The target is a YozE SAM-like domain-containing protein.

Target sequence: MLIPSNATSIPWTFKSWITNFKEVDLPIGDLARDIINDSNFPKDDTFGIIHEYICYKTTSSEVIETFVTTWNFYLATK

Starting antibody Fv, with VH and VL each numbered sequentially: VH: EVQLVESGGGLVQPGGSLRLSCAASGFTISDYFMHWVRQAPGKGLEWVAVIHEGLGLAAYADSVKGRFTISADTSKNTAYLQMNSLRAEDTAVYYCARGDMSYPLTYEYWGQGTLVTVSS VL: DIQMTQSPSSLSASVGDRVTITCRASQDILYFLAWYQQKPGKAPKLLIYSATSLQSGVPSRFSGSGSGTDFTLTISSLQPEDFATYYCQQTFMMPLTFGQGTKVEIK

Modelled complex:
């Protein structure tokens, strides 16, 4: 869903957007819960920074694939 | 056994409309990313659209945005592609494909395809 | 958009030959690449995902390699059922894009 009704009034970040999925029983939900519970998760809303952090935390290609898929839909909301 | 069966293709004039269906069996479509991929005669593959009905997520290729609408009806376990304002360049075999649970942008299962011909 | 360029566009080979098909992305896609096989009149079939992972039920003569921008599909000993068109697909960024295809023909 693309919002803003005003381009400068509601700042979306990947971290804040993914919280919408915290109760979902699918890989995106697992990722959302992990991010919510990670106090060290990057504050920068940058693909490269977040990707590097996730790759630092895990070698699971499935987790990384979920992030990349999810990031694509997050971009569609902007 | 996972199966995808497309239907609804046919001959249509430019500016016309068609609705394609992708009937799924062996899984619940609201749990998966469902894609439409097309192939013009003698040409390669082109991604068209994706939906995850359960998550309320959808996206489109720029070439079809505003003209095509992807949807799903979980009660019928069927995905749809509503195609409006059809053009000659939309002529193709249209496949539905299921994204893998762990690799949602990779297509483990495909239907047989349904031919759409847009011609005067 | 990420463009995918396959090489060669076609090749002729004999049963038993080693066949190599390359795929080049217009930007870094890490390992987010799939390979498909398509026979005339049929839907594509997934062979390789994540650049190097062999899909279940696919013969071990198929292998994928590469990362970043340069990727290779190898058939170690071509079989009669392998004469088909092969496509790469980047799975990194929407719009998802495919290579133009490589047709493998009987010599």

All structures and binding effects here are model predictions, so experiments might show something different.

## Variant 1: VH L57T, VL L30D

The predicted effect of VH L57T with VL L30D on affinity is strongly detrimental. In the starting design, VH Leu57 in CDR-H2 rests against target Phe73, and VL Leu30 in CDR-L1 against target His51. The variant has no reliable pose. Replacing leucines with smaller, polar residues may remove needed hydrophobic contact, though either mutation could be responsible. The starting sequence remains the working design.

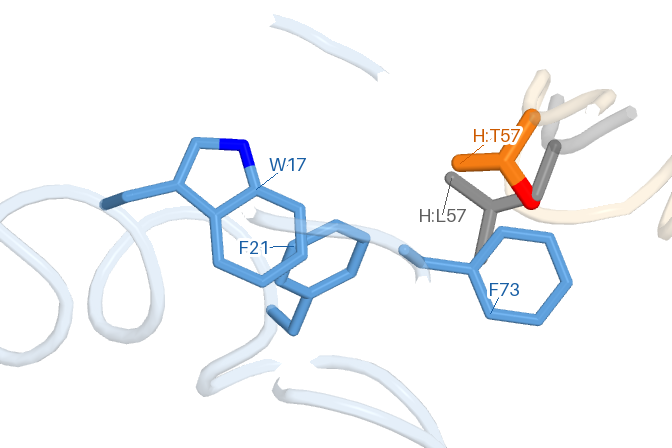
VH L57T near target Trp17, Phe21 and Phe73, with the old side chain gray, the new one orange and target residues blue. These views use one predicted model apiece and draw its polar contacts as dashes; the text goes by what most predictions agree on, which may be fewer bonds.

## Variant 2: VH M101K

In terms of predicted binding, VH M101K is neither a gain nor a loss relative to the working design. Met101 in CDR-H3 lies against target Leu26 and Pro27, whereas lysine only grazes Pro27. This suggests that the methionine's contacts contribute little. The mutation is not kept.

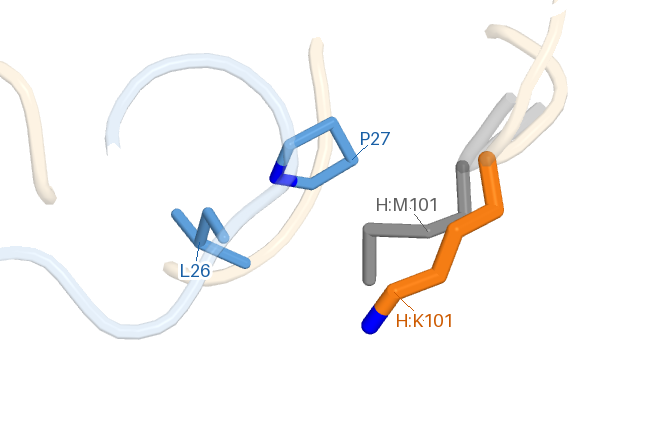
VH M101K beside target Leu26 and Pro27.

## Variant 3: VL M94L

VL M94L is expected to yield a binder equivalent to the working design. Like methionine, leucine at this CDR-L3 position contacts target Asn72 and Phe73, and the backbone hydrogen bond to Asn72 survives. VH Tyr103 loses touch with target Glu62 at no apparent cost. Either hydrophobic side chain seems to serve, and Met94 stays.

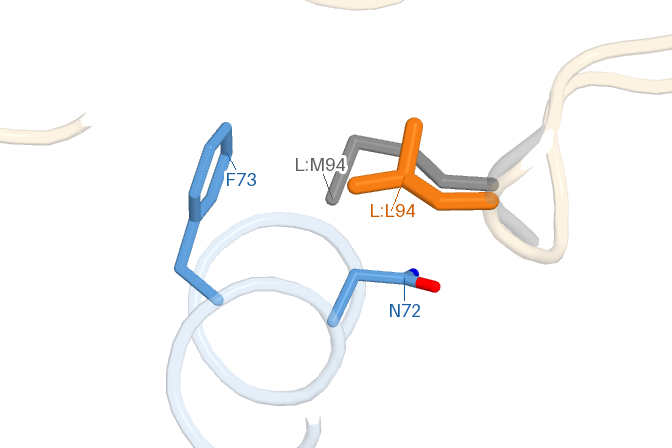
VL M94L with target Asn72 and Phe73.

## Variant 4: VH D31Y, H52I, L57M, VL F92M

The variant combining VH D31Y, H52I and L57M with VL F92M is predicted to bind less tightly than the working design. VH Tyr31 makes fuller contact with target Leu26 than aspartate did, while VH Ile52 loses the histidine's faint touch there. VH Met57 keeps target Phe73 and adds Phe21. VL Met92 preserves both the contact with target Phe47 and the backbone hydrogen bond to Asn72.

Elsewhere, VH Leu55, Met101 and Tyr103 lose target Phe21, Leu26 and Glu62, respectively. The new contacts may simply displace old ones, but no single mutation can be blamed. All are dropped.

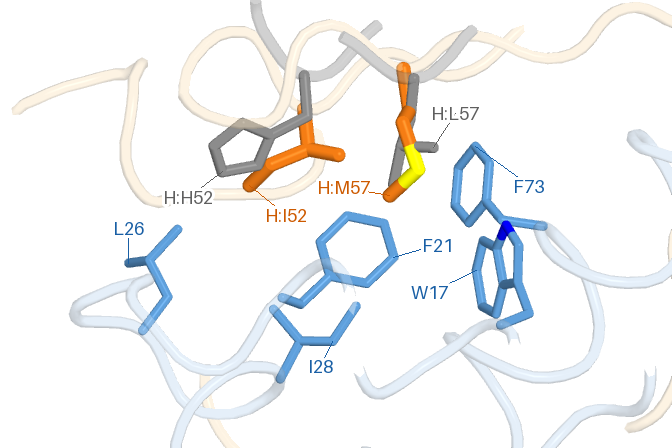
VH L57M and H52I with target Trp17, Phe21, Leu26, Ile28 and Phe73.

## Variant 5: VH G54R

As a variant of the working design, VH G54R is predicted to be a stronger binder. Gly54 in CDR-H2 has no lasting contact with the target, whereas arginine lies against Leu26 in a target loop. Target Asp25 is nearby, but no salt bridge appears, so the gain plausibly comes from the arginine's aliphatic stem covering the leucine. VH Tyr103 again loses target Glu62. G54R joins the working design.

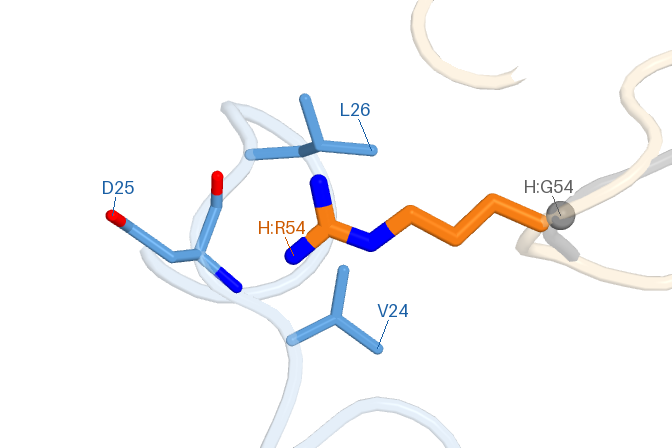
VH G54R beside target Val24, Asp25 and Leu26.

## Variant 6: VH L55P, L57S, A58V, VL F92Y

Together, VH L55P, L57S and A58V with VL F92Y have a strongly detrimental effect on predicted affinity. In the working design, VH Leu55 nestles among target Phe21, Val24, Leu26 and Ile28, and VH Leu57 meets Phe73. VH Ala58 brushes target Leu2 and Phe73, while VL Phe92 engages Phe47 and Asn72.

No dependable pose emerges for the variant. Losing both CDR-H2 leucines is a likely cause, and proline may also distort the loop, but the effects cannot be separated. Nothing is carried forward.

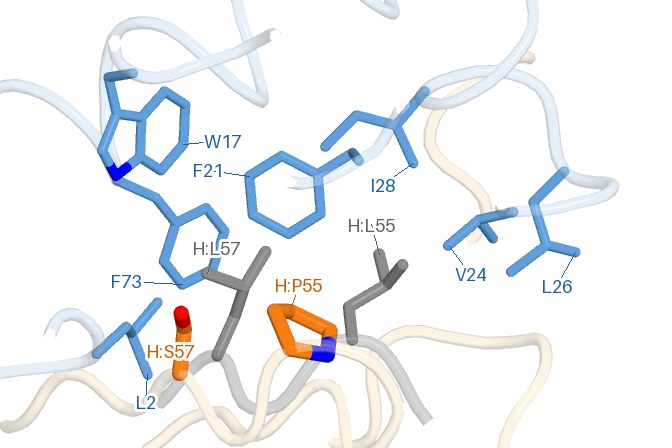
VH L55P and L57S, laid onto the earlier design's pose, with target Leu2, Trp17, Phe21, Val24, Leu26, Ile28 and Phe73.

## Variant 7: VL F32R

For modelled binding, VL F32R is no step forward or back. Phe32 in CDR-L1 sits against target Glu65 and Val68. Arginine keeps the Val68 contact and forms a salt bridge with Glu65, and VL Leu30 picks up contact with target His51. The charge pair may only repay the lost aromatic surface and the cost of shedding water. Phe32 stays.

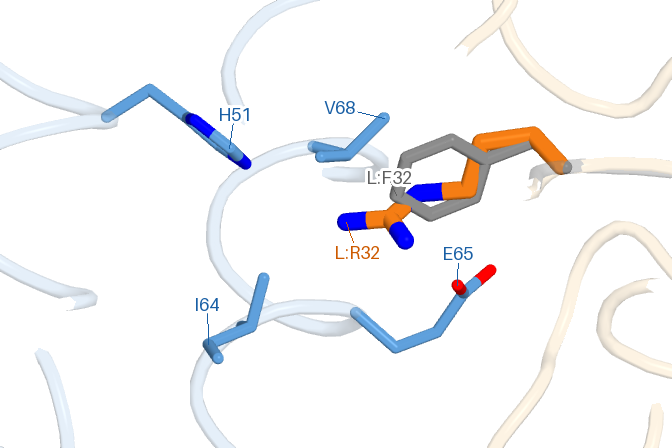
VL F32R with target His51, Ile64, Glu65 and Val68.

## Variant 8: VH F33Y, S102T

VH F33Y and S102T, applied together, yield a predicted tighter binder. Tyr33 in CDR-H1 meets target Thr69 and Phe73 just as phenylalanine did, with no new hydrogen bond to the target. Thr102 in CDR-H3 keeps the serine's contact with target Glu62 and also reaches Ser61. Its extra methyl group may improve the fit, but the credit cannot be divided. Both enter the working design.

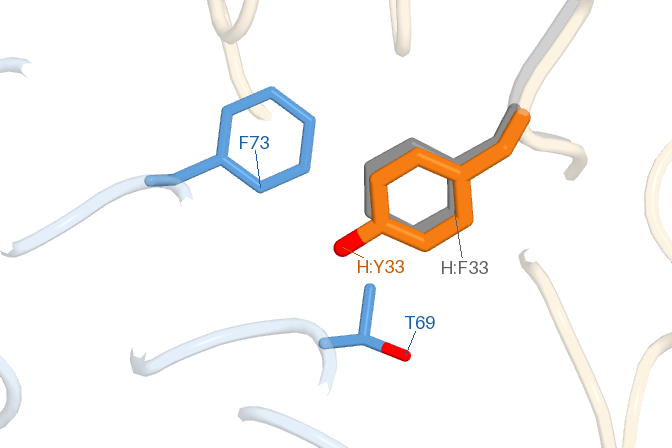
VH F33Y against target Thr69 and Phe73.

## Variant 9: VH D31Q

The VH D31Q variant is computed to bind about as tightly as the working design. Aspartate and glutamine both only skim target Leu26, so charge seems unimportant at this edge of CDR-H1. VH Arg54 also slips off target Leu26 without penalty, which casts some doubt on that contact as the whole explanation for G54R. Asp31 stays.

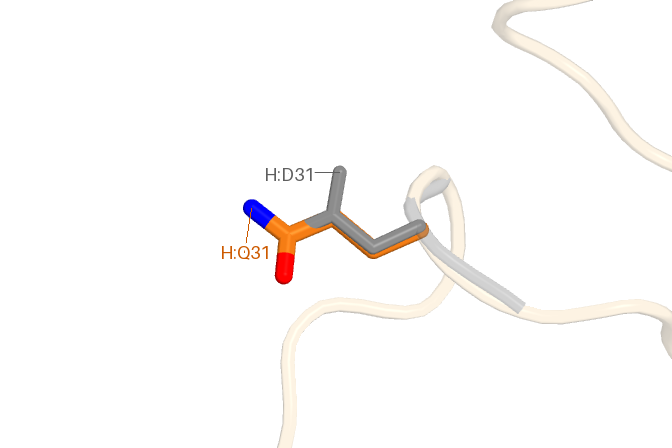
VH D31Q, with no target residue close enough to be drawn.

## Variant 10: VH Y33T, L55G, L57F, VL F92I

With VH Y33T, L55G and L57F plus VL F92I, the antibody is predicted to be a far weaker binder. It also adopts a different pose. VH Thr33 leaves target Thr69 and Phe73 to hydrogen-bond with Glu52, and VH Gly55 retains none of the leucine's hydrophobic contacts. VH Phe57 moves from target Phe73 to Glu52, Tyr53 and Tyr56. VL Ile92 trades target Phe47 and Asn72 for Ile64 and a backbone hydrogen bond to His51.

Stripping several anchors at once probably undoes the original fit, and the new contacts do not compensate. The variant is discarded.

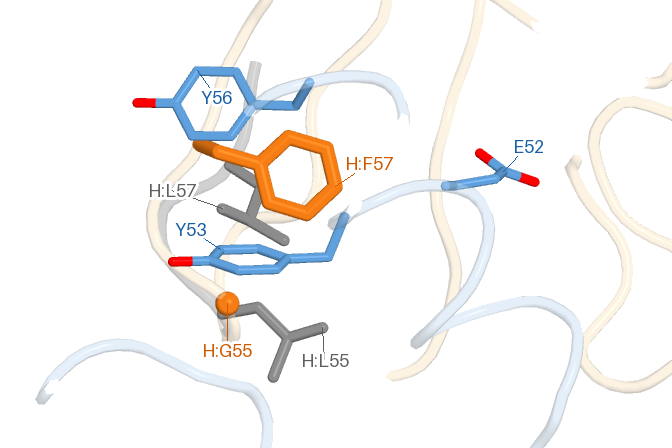
VH L57F and L55G with target Glu52, Tyr53 and Tyr56, the old binder laid onto the new pose.

## Variant 11: VH Y33F, VL S50V

The expected effect of VH Y33F with VL S50V on affinity is detrimental. VH position 33 contacts target Thr69 and Phe73 with either ring, and VL position 50, in CDR-L2, only grazes target Glu65 with either side chain. The contacts do not explain the loss. A preference for tyrosine would agree with variant 8, but valine could also be at fault. Neither mutation is kept.

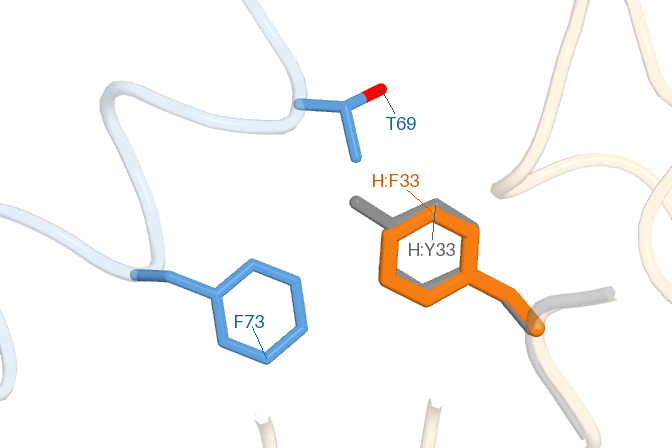
VH Y33F against target Thr69 and Phe73.

## Variant 12: VH L57R, A58L

In terms of predicted binding, VH L57R with A58L is a large step backward. Leu57 normally leans on target Phe73, which Ala58 just reaches, and the variant cannot be placed with confidence. A charge may be poorly accommodated in this aromatic patch, or the larger residue at 58 may crowd it. The working design is unchanged.

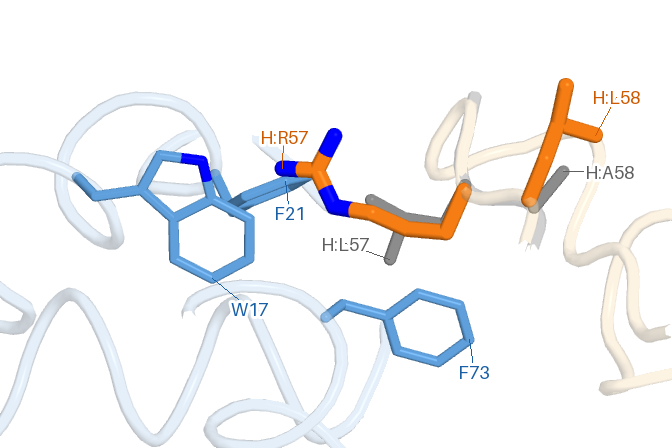
VH L57R and A58L, laid onto the earlier design's pose, near target Trp17, Phe21 and Phe73.

## Variant 13: VH T102S, Y103D

VH T102S and Y103D together are expected to yield a looser binder. Thr102 contacts target Ser61 and Glu62, which serine only brushes, along with Glu65. Tyr103 hydrogen-bonds to target Ser61 and lies along Glu65. Aspartate loses that bond and brings its negative charge close to Glu65. Repulsion and a looser fit probably both contribute, and the pair is dropped.

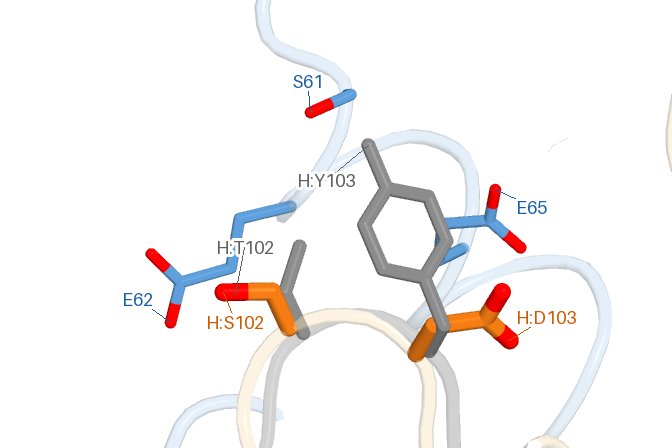
VH T102S and Y103D with target Ser61, Glu62 and Glu65.

## Variant 14: VH T102I

The VH T102I variant is predicted to bind about as tightly as the working design. Isoleucine touches target Ser61 and Glu62 as threonine does. Both are beta-branched, which suggests that shape matters more here than the hydroxyl group. Thr102 stays.

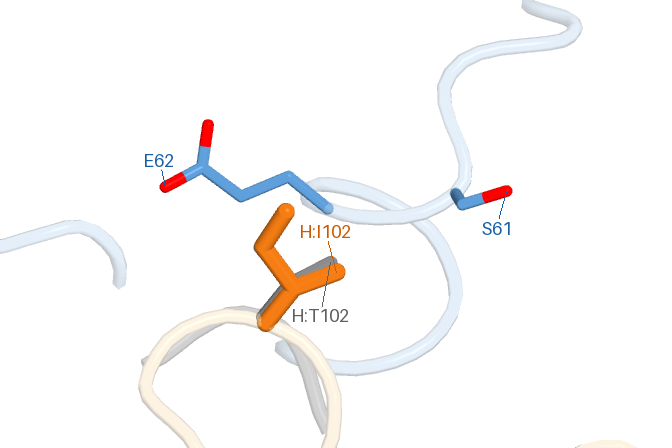
VH T102I beside target Ser61 and Glu62.

## Variant 15: VH M101K, P104A, L105F, VL M93Q

Carrying VH M101K, P104A and L105F with VL M93Q, this variant is modelled as a stronger binder than the working design. VH Phe105 extends the leucine's contact with target Thr69 to Asn72 and Phe73, while VH Ala104 meets Thr69 as proline did. VH Lys101 touches target Leu26 and Pro27, where methionine by now touches only Pro27. VL Gln93, like methionine, just skims target Asn72.

Elsewhere, VH Thr102 gains target Glu65 and VL Leu30 gains His51, while VH Tyr103 lies less closely against Ser61 but keeps its hydrogen bond. The broader reach of VH Phe105 is a plausible source of the gain, especially as M101K alone was neutral earlier, but it is not tested separately. All four mutations are carried forward.

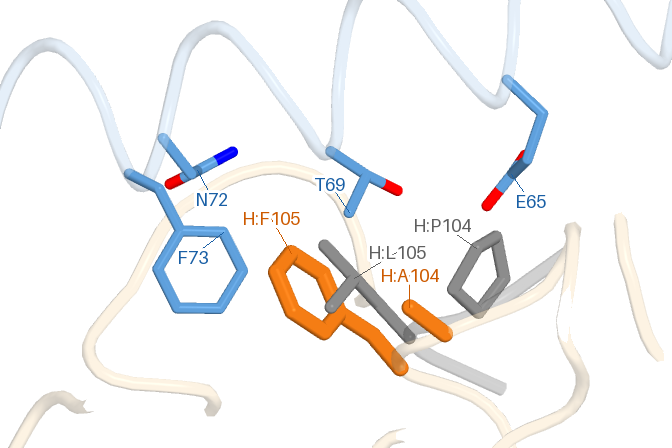
VH L105F and P104A with target Glu65, Thr69, Asn72 and Phe73.

## Variant 16: VL F32W, Q93L

VL F32W with Q93L has no expected net effect on affinity. Trp32 adds target Ile64 to the phenylalanine's contacts with Glu65 and Val68, and Leu93 lightly touches target Leu75 as well as Asn72. Meanwhile, VH Lys101 loses target Leu26 and Pro27, and VH Tyr103 loses its hydrogen bond to Ser61. Gains and losses may cancel. Neither mutation is kept.

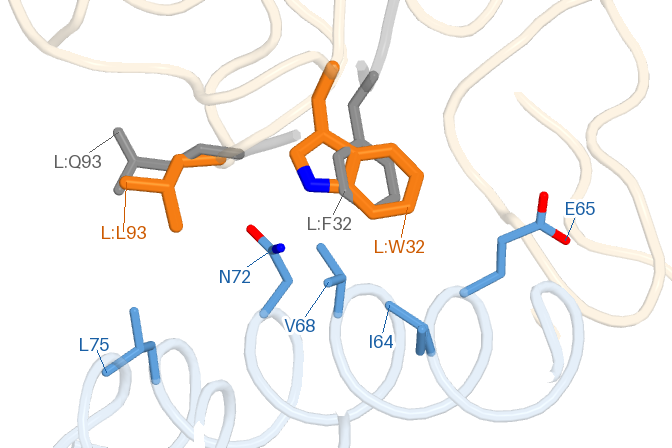
VL F32W and Q93L with target Ile64, Glu65, Val68, Asn72 and Leu75.

## What the predictions favor

The best design is variant 15, which has a confidently modelled interface and is predicted to bind far better than the starting antibody. It carries VH F33Y, G54R, M101K, S102T, P104A and L105F, with VL M93Q.

Final sequence: VH: EVQLVESGGGLVQPGGSLRLSCAASGFTISDYYMHWVRQAPGKGLEWVAVIHERLGLAAYADSVKGRFTISADTSKNTAYLQMNSLRAEDTAVYYCARGDKTYAFTYEYWGQGTLVTVSS VL: DIQMTQSPSSLSASVGDRVTITCRASQDILYFLAWYQQKPGKAPKLLIYSATSLQSGVPSRFSGSGSGTDFTLTISSLQPEDFATYYCQQTFQMPLTFGQGTKVEIK

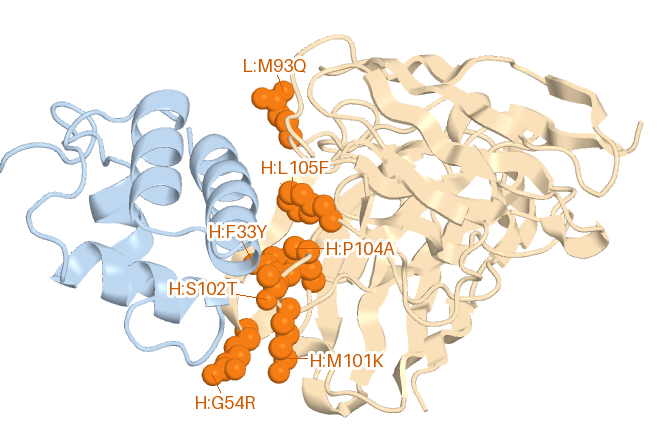
The whole final complex, with the target pale blue, the binder pale orange and side chains that differ from the start as orange spheres.

The predictions favor hydrophobic coverage of two neighbouring target patches. At Phe21, Val24, Leu26 and Ile28, they favor leucine at VH 55, with arginine rather than glycine at VH 54. Around target Thr69, Asn72 and Phe73, they favor aromatic rings at VH 33 and 105, supported by VH Val50 and Leu57 and by methionine or leucine at VL 94. VL Phe92 covers target Phe47, and the backbones of VL 92 and 94 hydrogen-bond to Asn72.

Along target Ser61, Glu62 and Glu65, the preferred residues are threonine or isoleucine at VH 102 and tyrosine at VH 103. There is more freedom at VH 31 and 101, and at VL 32, where arginine matches phenylalanine.

The predictions argue against an acidic side chain near target Glu65 and against replacing the CDR-H2 leucines, especially with small, polar or charged residues. Every variant altering VH Leu57 loses predicted affinity, although these warnings all rest on combined mutations. An added contact or salt bridge does not by itself ensure tighter predicted binding.